Fitting a minibinder to an Ldh family oxidoreductase

A phenylalanine projects from one helix of the target, an Ldh family oxidoreductase from the FCB group of bacteria. It belongs to a hydrophobic patch bordered by charged residues and an open strand edge. The binder, 66 residues long, meets this site with two helices and a short strand. All structures and binding effects described here are computed, and none has been tested by experiment.

Target sequence: MYSLCNVKMNAQTSNWRVSSISDVRINHESLRKFVANIFVKAGLAPDEANIEAEVLVWANLRGIDSHGVLRIPSYLDSIDTGLMNTRPDIKTIKETPAVLFVDADRAMGPVVTTEVMNRVTEKAKSVGIGWGLLRENTHQGAMGYYS

Starting binder sequence: MRRRRDDDDDAEVRLRRIRDSALAIIEEALSDLAPDSPDGRALYEAFLEAIRGRPNGSGRPAFRVD

Modelled complex:
């Protein structure tokens, strides 16, 4: 799927203030692990942190850099202020064979949206259509990930 | 448009807007990177550049993911 990326570290620069024109490449698996570790330190369970990292890194892989790892500081600020909840009490408001309606309790948007979309996909396989509705959700990252 | 001065000002402003608690978490995760790993050092530099923001007007990312 993805090749190992070799970041061409200028061996003469231990200086992390590299100019914006630097041609830096990062392995996507290494980036996912790093991003997941950030979110574990912020309070997400490891499996949720992995989902969060996958969604953000996917955006970078697709060239949607405005919705990739650049979002991490704002997501961490939202966790700190309580706008994003790392320990949500997620409730199913209504579920039928075709419909899933969930109160996300301000859960991390990428985490809860991934969960809901997976369940809605199974409904579509079972009964030909699936509708997922979320309330009290938070920023979901790049929406193309879920299509 | 004063690209160099504007770029430096924008990045500095963004860094100042990051809450101390968020920055502390990012710095802690950066310190967990393997000290001798080529990917660790490159990731450290690339991630710091990414959170400072993009280059002025170019639209190019601070780093690329493969």
């Amino acid at each position: 799927m993805y090749s190992l990326c070799n970041v061409k570290m200028n061996a003469q620069t231990s200086n992390w203030r590299v100019s914006s024109i630097s041609d830096v490449r990062i392995n996507h698996e290494s980036l996912r692990k790093f991003v997941a570790n950030i979110f574990v330190k912020a309070g997400l369970a490891p499996d949720e942190a992995n989902i969060e990292a996958e969604v953000l890194v996917w955006a970078n892989l697709r060239g949607i850099d405005s919705h990739g790892v650049l979002r991490i500081p704002s997501y961490l600020d939202s966790i700190d202020t309580g706008l994003m909840n790392t320990r949500p009490d997620i409730k199913t408001i209504k579920e039928t064979p075709a419909v899933l309606f969930v109160d996300a309790d301000r859960a991390m948007g990428p985490v809860v949206t991934t969960e809901v979309m997976n369940r809605v996909t199974e409904k579509a396989k079972s009964v030909g259509i699936g509708w997922g509705l979320l309330r009290e959700n938070t920023h979901q990252g790049a929406m193309g990930y879920y299509s | 448009m004063r690209r160099r001065r504007d770029d430096d000002d924008d990045a500095e402003v963004r860094l100042r807007r990051i809450r101390d608690s968020a920055l502390a978490i990012i710095e802690e995760a950066l310190s967990d990177l393997a000290p001798d790993s080529p990917d660790g050092r490159a990731l450290y530099e690339a991630f710091l550049e990414a959170i400072r923001g993009r280059p002025n007007g170019s639209g190019r990312p601070a780093f690329r993911v493969d």

The phenylalanine is target F34, surrounded by binder A29, L30, L33, L43 and F47. The binder's first helix also covers target I38, K41 and L76, while its strand pairs with target V24 through H28. Each step changes the binder and is compared with the baseline, the best design so far.

The first step combines D32W and I51M, and the result is far inferior by the score. Binder D32, on the first helix, hydrogen-bonds to target N37 and forms a salt bridge with K41, while I51, on the second, rests against target P73. Tryptophan cannot replace that charge pairing, a plausible cost. The variant has no reliable placement on the target, so its new contacts are unknown.

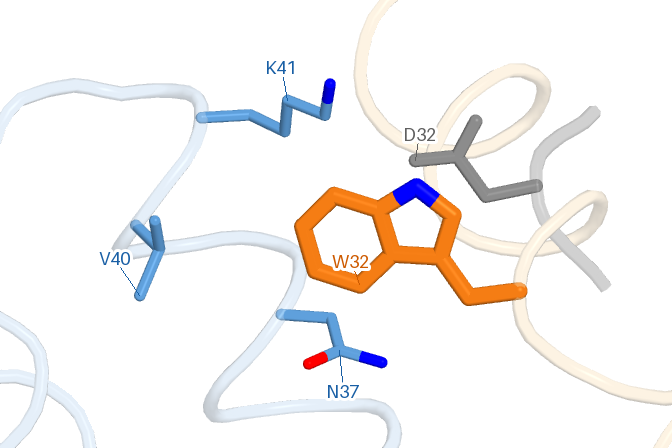
D32W is shown near target N37 and K41, with the old side chain gray, the new one orange and target residues blue. In every panel, a dashed line is a polar contact in that particular model; some don't hold up in repeat predictions, and the text doesn't count them.

I18Q with D66E leaves predicted binding essentially unchanged. On the first helix, position 18 trades target P73 for T81 as the binder shifts. At the strand's end, E66 lies against target R25 without the former salt bridge, but keeps the backbone hydrogen bonds to target I26 and H28. Those bonds may matter more than the charge. The starting design remains the baseline.

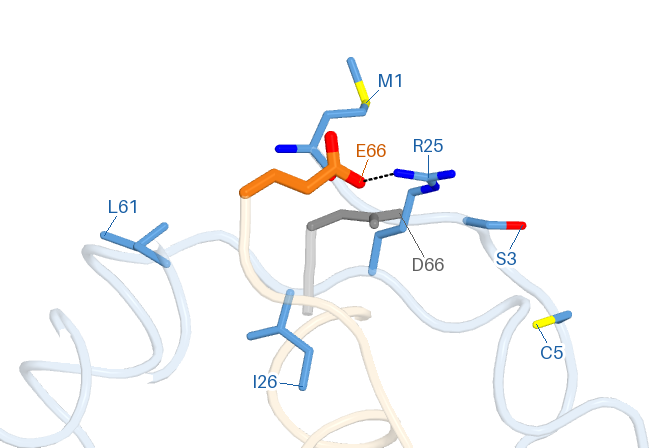
D66E is shown with target R25, I26 and L61.

L30M and L48A together are predicted to impair binding severely. Binder L30 leans on target F34, whereas L48, on the second helix, has no lasting target contact. A more flexible methionine might fit the ring less well, and alanine might weaken the binder's own packing, but the modeled complex is too uncertain to tell.

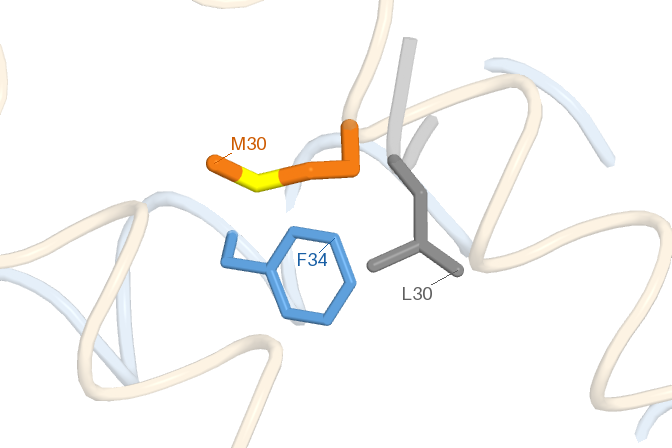
L30M is shown beside target F34, overlaid on the baseline pose.

The next step, D32N, A46W and V65L, is far inferior by the score. Asparagine removes the charge that pairs with target K41. Tryptophan adds bulk where the second helix just grazes target I26, and leucine reshapes a strand residue nestled among target H28, L31 and L61. Any of these could explain why no dependable pose emerges.

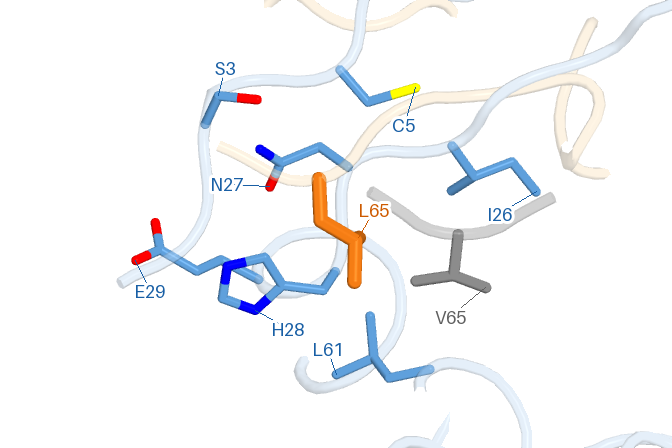
V65L is shown near target H28 and L61, overlaid on the baseline pose.

Predicted binding is impaired by S21A, S31A and E49R. Of these helical residues, only S21 has a steady partner, a hydrogen bond to target D80 that alanine's side chain cannot make. With the variant's position unresolved, that loss is only a candidate explanation.

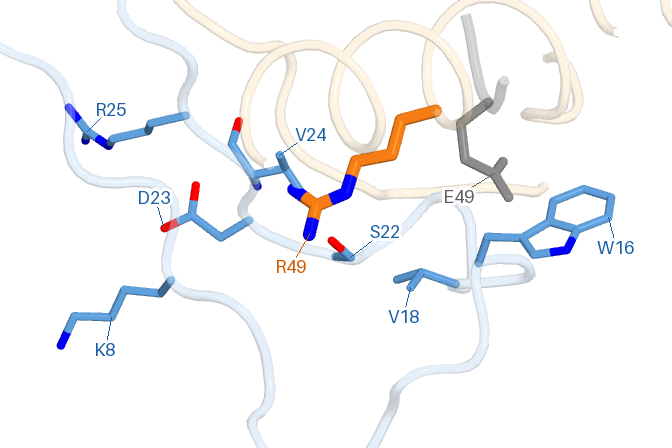
E49R is shown near target V18, D23 and R25, overlaid on the baseline pose.

I25G, E28D and R52G give a far inferior score. Binder I25 fills the space among target I38, K41, A42 and L76, and E28 forms a salt bridge with K41; R52 holds no target partner. The changes remove a hydrophobic side chain, shorten an acid and put a glycine in each helix. Lost packing and weaker helices are both plausible, although the model settles on no clear arrangement.

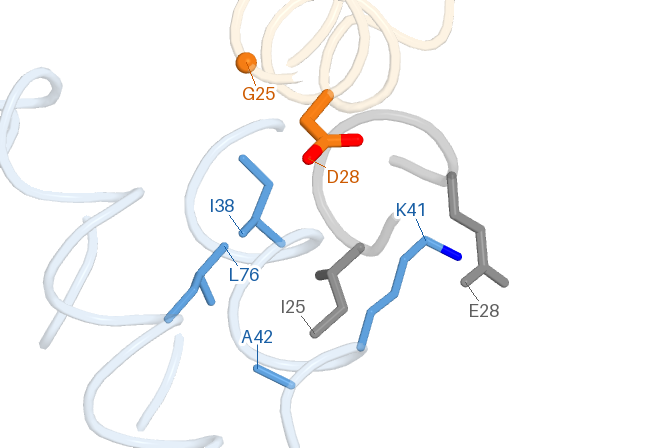
I25G and E28D are shown with target I38, K41, A42 and L76, overlaid on the baseline pose.

A22V with I26F is predicted to impair binding. Both original residues face target L76 from the first helix, and both replacements are larger. Crowding is a reasonable guess, but there is no trustworthy pose to confirm it.

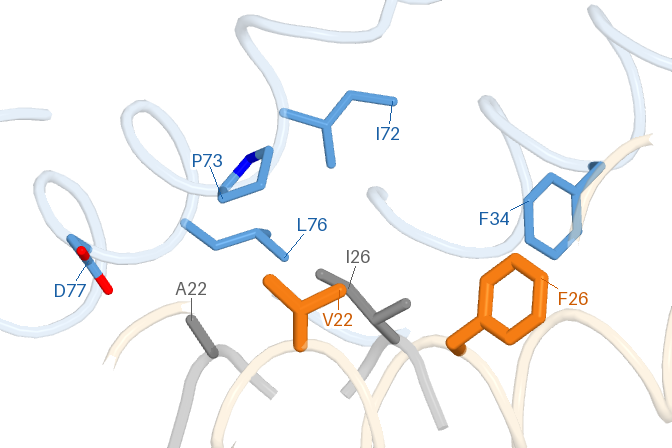
I26F and A22V are shown near target F34, I72 and L76, overlaid on the baseline pose.

E45D and A46R, neighbors on the second helix, make an inferior design by the score. Binder E45 has no stable target contact, and A46 only brushes target I26. Like the earlier tryptophan, arginine may be too large here, though this complex is also poorly defined.

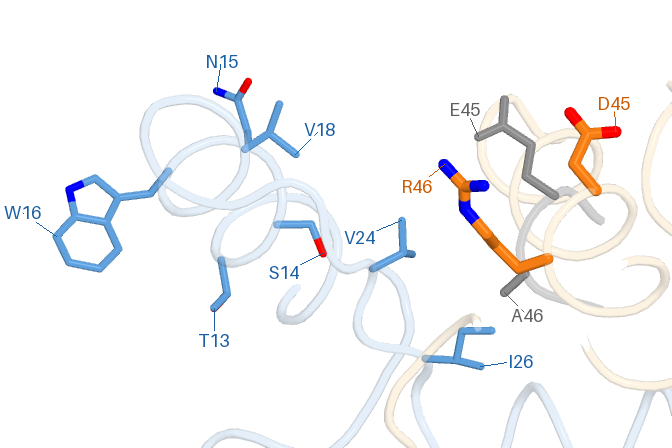
A46R and E45D are shown near target W16, V24 and I26.

With D32Y and L43I, predicted binding falls sharply. Tyrosine again removes the acid beside target K41. Binder L43 reaches from the second helix to target I26, L31 and F34, and isoleucine, which branches nearer the backbone, may fill that space differently. The uncertain model cannot separate the two effects.

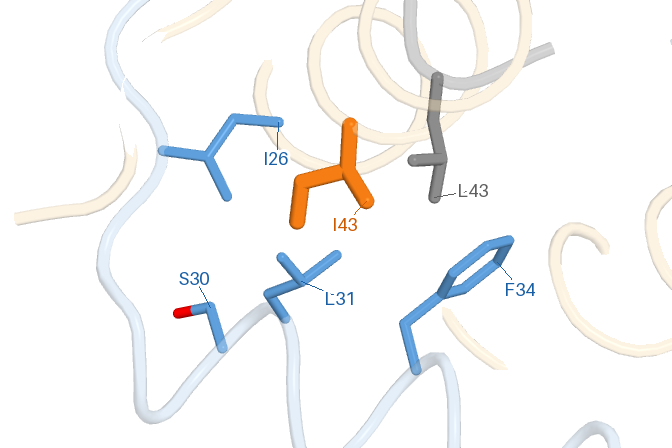
L43I is shown with target I26, L31 and F34.

A29E, L30A and A62V are far inferior by the score. Binder A29 sits against target F34, I38 and K41, so glutamate brings bulk and charge to a largely nonpolar spot. L30A trims another partner of F34, while loop residue A62 scarcely reaches target S22 and V24. Disrupted packing around the ring is a likely cause, though no convincing pose is found.

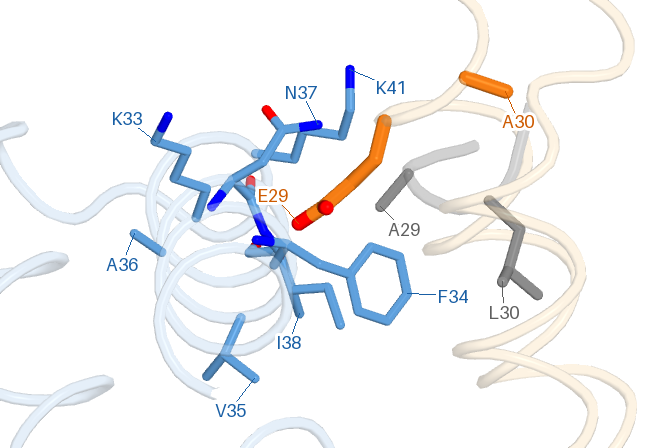
A29E and L30A are shown around target F34, I38 and K41, overlaid on the baseline pose.

The combination E28Y, E49D and A50Y is predicted to impair binding. It removes the E28 salt bridge to target K41, shortens an acid with no steady partner, and places a large ring where the second helix skims target V69 and L70. The ring may not fit, but its placement cannot be established.

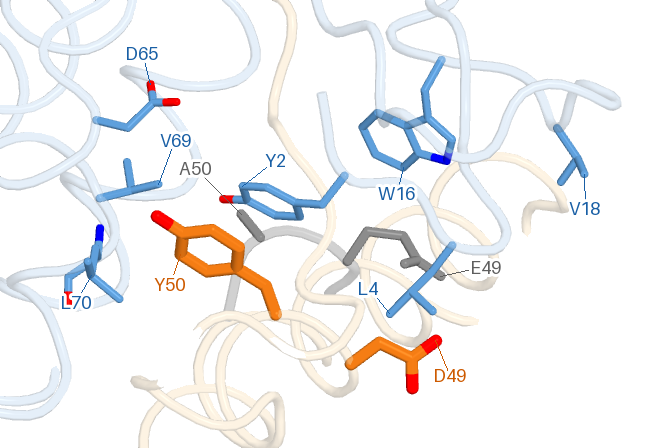
A50Y and E49D are shown near target V18, V69 and L70.

I25L, R41E and R52D also score as inferior. Leucine keeps a hydrophobic side chain facing target I38, A42 and L76. The two arginines, on the second helix, have no persistent target contacts, but replacing both with acids makes the binder considerably more negative. The binding geometry is unclear, and the old contacts do not explain the decline.

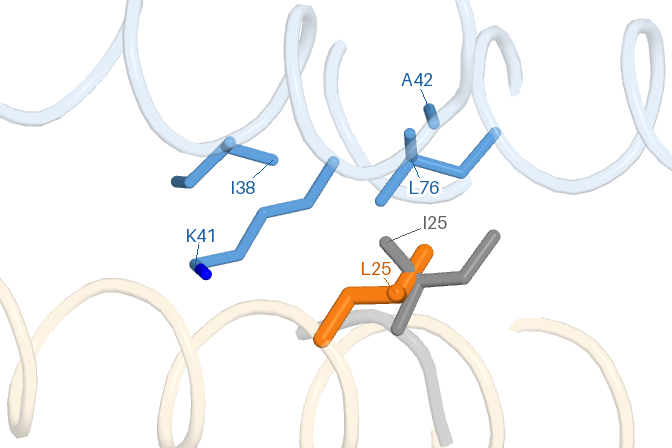
I25L is shown with target I38, K41, A42 and L76.

A29G with E49L is predicted to weaken binding. Glycine removes the methyl group that meets target F34 and I38 and may loosen the first helix. Leucine replaces an acid outside the steady interface. The modeled complex is again unreliable, and the starting design is still the baseline.

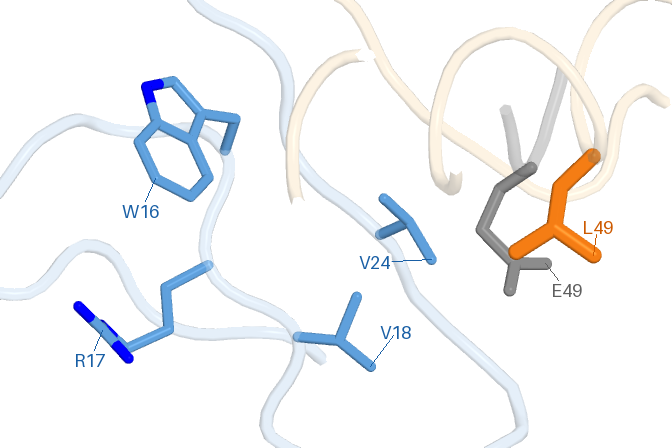
E49L is shown near target W16, V18 and V24.

A50I and R54H, both on the second helix, are predicted to improve binding. Where alanine only skimmed target V69 and L70, isoleucine packs against both and reaches P73. Position 54 has no steady contact before or after. As the binder shifts, its F47 gains target L31 and its P61 gains target L70. A medium-sized hydrophobic residue seems to fill this gap well, although neither change is tested alone. Both enter the baseline.

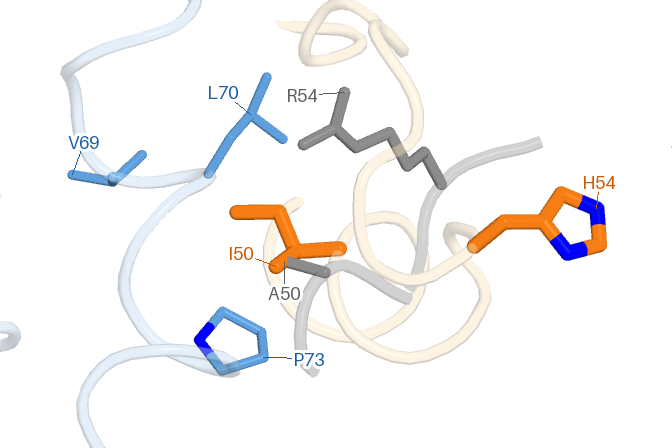
A50I and R54H are shown with target V69, L70 and P73, with the old binder overlaid on the new pose.

I25L with P55Y is about level with the new baseline by the score. Leucine keeps target A42 and L76 but exchanges I38 for K41. At the end of the second helix, Y55 packs against and hydrogen-bonds to target D77, where proline had no partner. Binder I51 and H54 gain target P73 and S74, respectively, but D66 loses a backbone bond to target H28. Gains and losses may cancel, and neither change is kept.

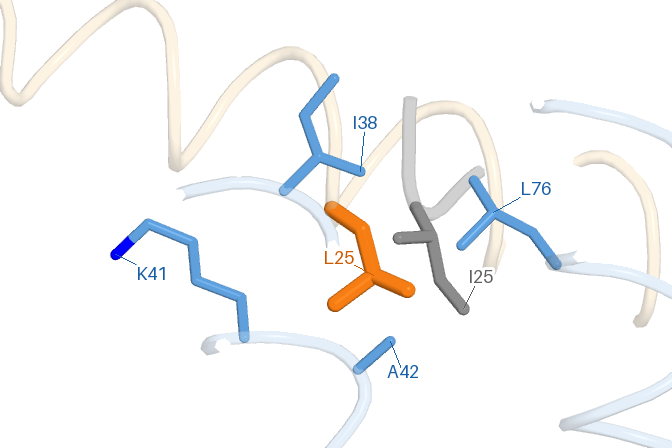
I25L is shown among target I38, K41, A42 and L76.

I18Q, P55Y and A62P together are superior by the score. Q18 lies against target D77, as isoleucine does in the baseline, and offers a more polar neighbor to that acid. Y55 again hydrogen-bonds to D77 and also covers target P73. Loop position 62 moves from target I21 to D65, and proline may stiffen the approach to the strand. The first helix shifts, with binder I25 and I26 leaving target L76 and binder I26 gaining I38. I18Q and P55Y each appeared in a neutral step, so the benefit may depend on P62 or on the combination. All three are carried forward.

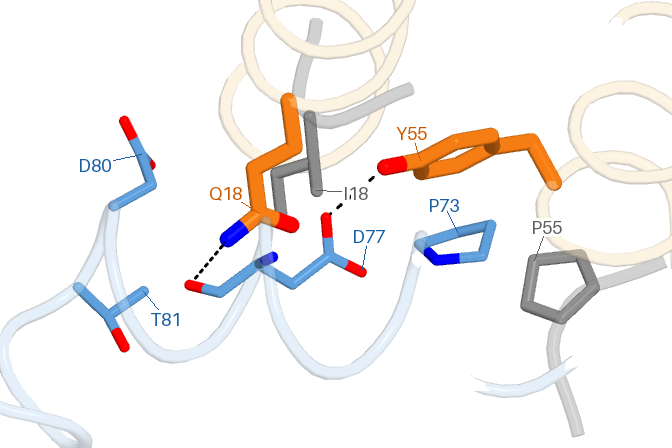
I18Q and P55Y are shown with target P73, D77, D80 and T81.

A29G, E49D and P62G are predicted to impair binding greatly. G29 makes a backbone hydrogen bond to target N37 but loses alanine's packing on F34, N37 and I38. D49 gives up a faint touch on target V18, and G62 loses target D65. Binder I26 gains target F34, but the salt bridge from binder D32 to target K41 disappears. Both designs containing G29 fare poorly, suggesting that the methyl group matters, though a looser loop could contribute here.

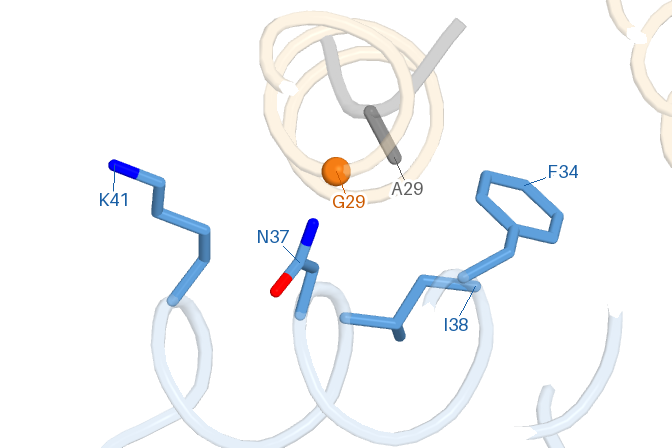
A29G is shown with target F34, N37, I38 and K41.

P61N with D66V is predicted to improve binding. In the loop, proline had no steady contact in the baseline, whereas N61 hydrogen-bonds to target D65 and packs against D65 and L70. V66 gives up the salt bridge to target R25, but its backbone now bonds to target I26 as well as H28. Binder R60 gains a salt bridge with target D23, and P62 and F63 engage target V24, while L43 loses target L31 and Y55 loses P73. Valine suits a strand, and fuller backbone pairing may outweigh the lost charge. Both changes are kept.

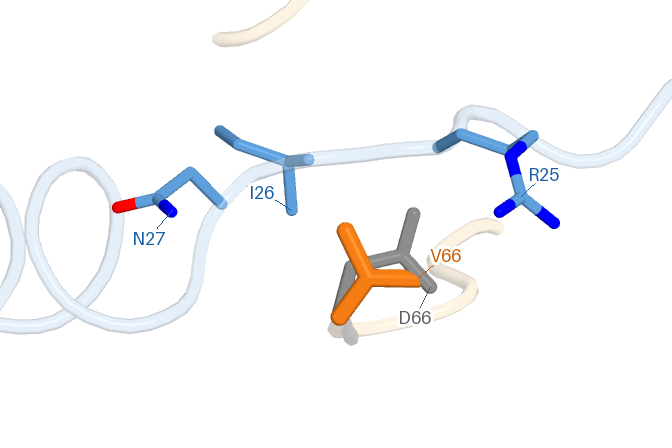
D66V is shown with target R25, I26 and N27.

This design is the best overall and is far superior to the start by the score, with a confidently modeled interface. It carries I18Q, A50I, R54H, P55Y, P61N, A62P and D66V.

Final binder sequence: MRRRRDDDDDAEVRLRRQRDSALAIIEEALSDLAPDSPDGRALYEAFLEIIRGHYNGSGRNPFRVV

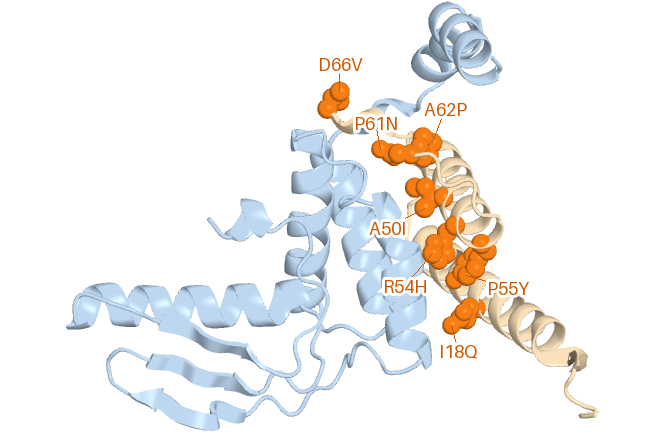
The final complex is shown with the target pale blue, the binder pale orange and the changed side chains as orange spheres.

The predictions favor a closely fitted hydrophobic center. Binder A29, L30, L33, L43 and F47 enclose target F34, binder I25 and I26 cover I38, and I50 and I51 cover the patch at target L70 and P73. Position 29 appears to need alanine's small side chain, and position 50 a medium aliphatic one. At the rim, the models favor an acid at binder 32 for target N37 and K41, and hydrogen-bond donors at 54 and 55 for target D77 and at 61 for target D65. The strand should pair with the backbone of target V24 through H28, with hydrophobic F63 and V65 packing beside it; an acid at 66 appears dispensable. Because changes came in groups, the cautions are inferences: avoid glycine in the helices, extra bulk at binder 22, 26 and 46, loss of the acid at 32, and disturbance of the residues around target F34.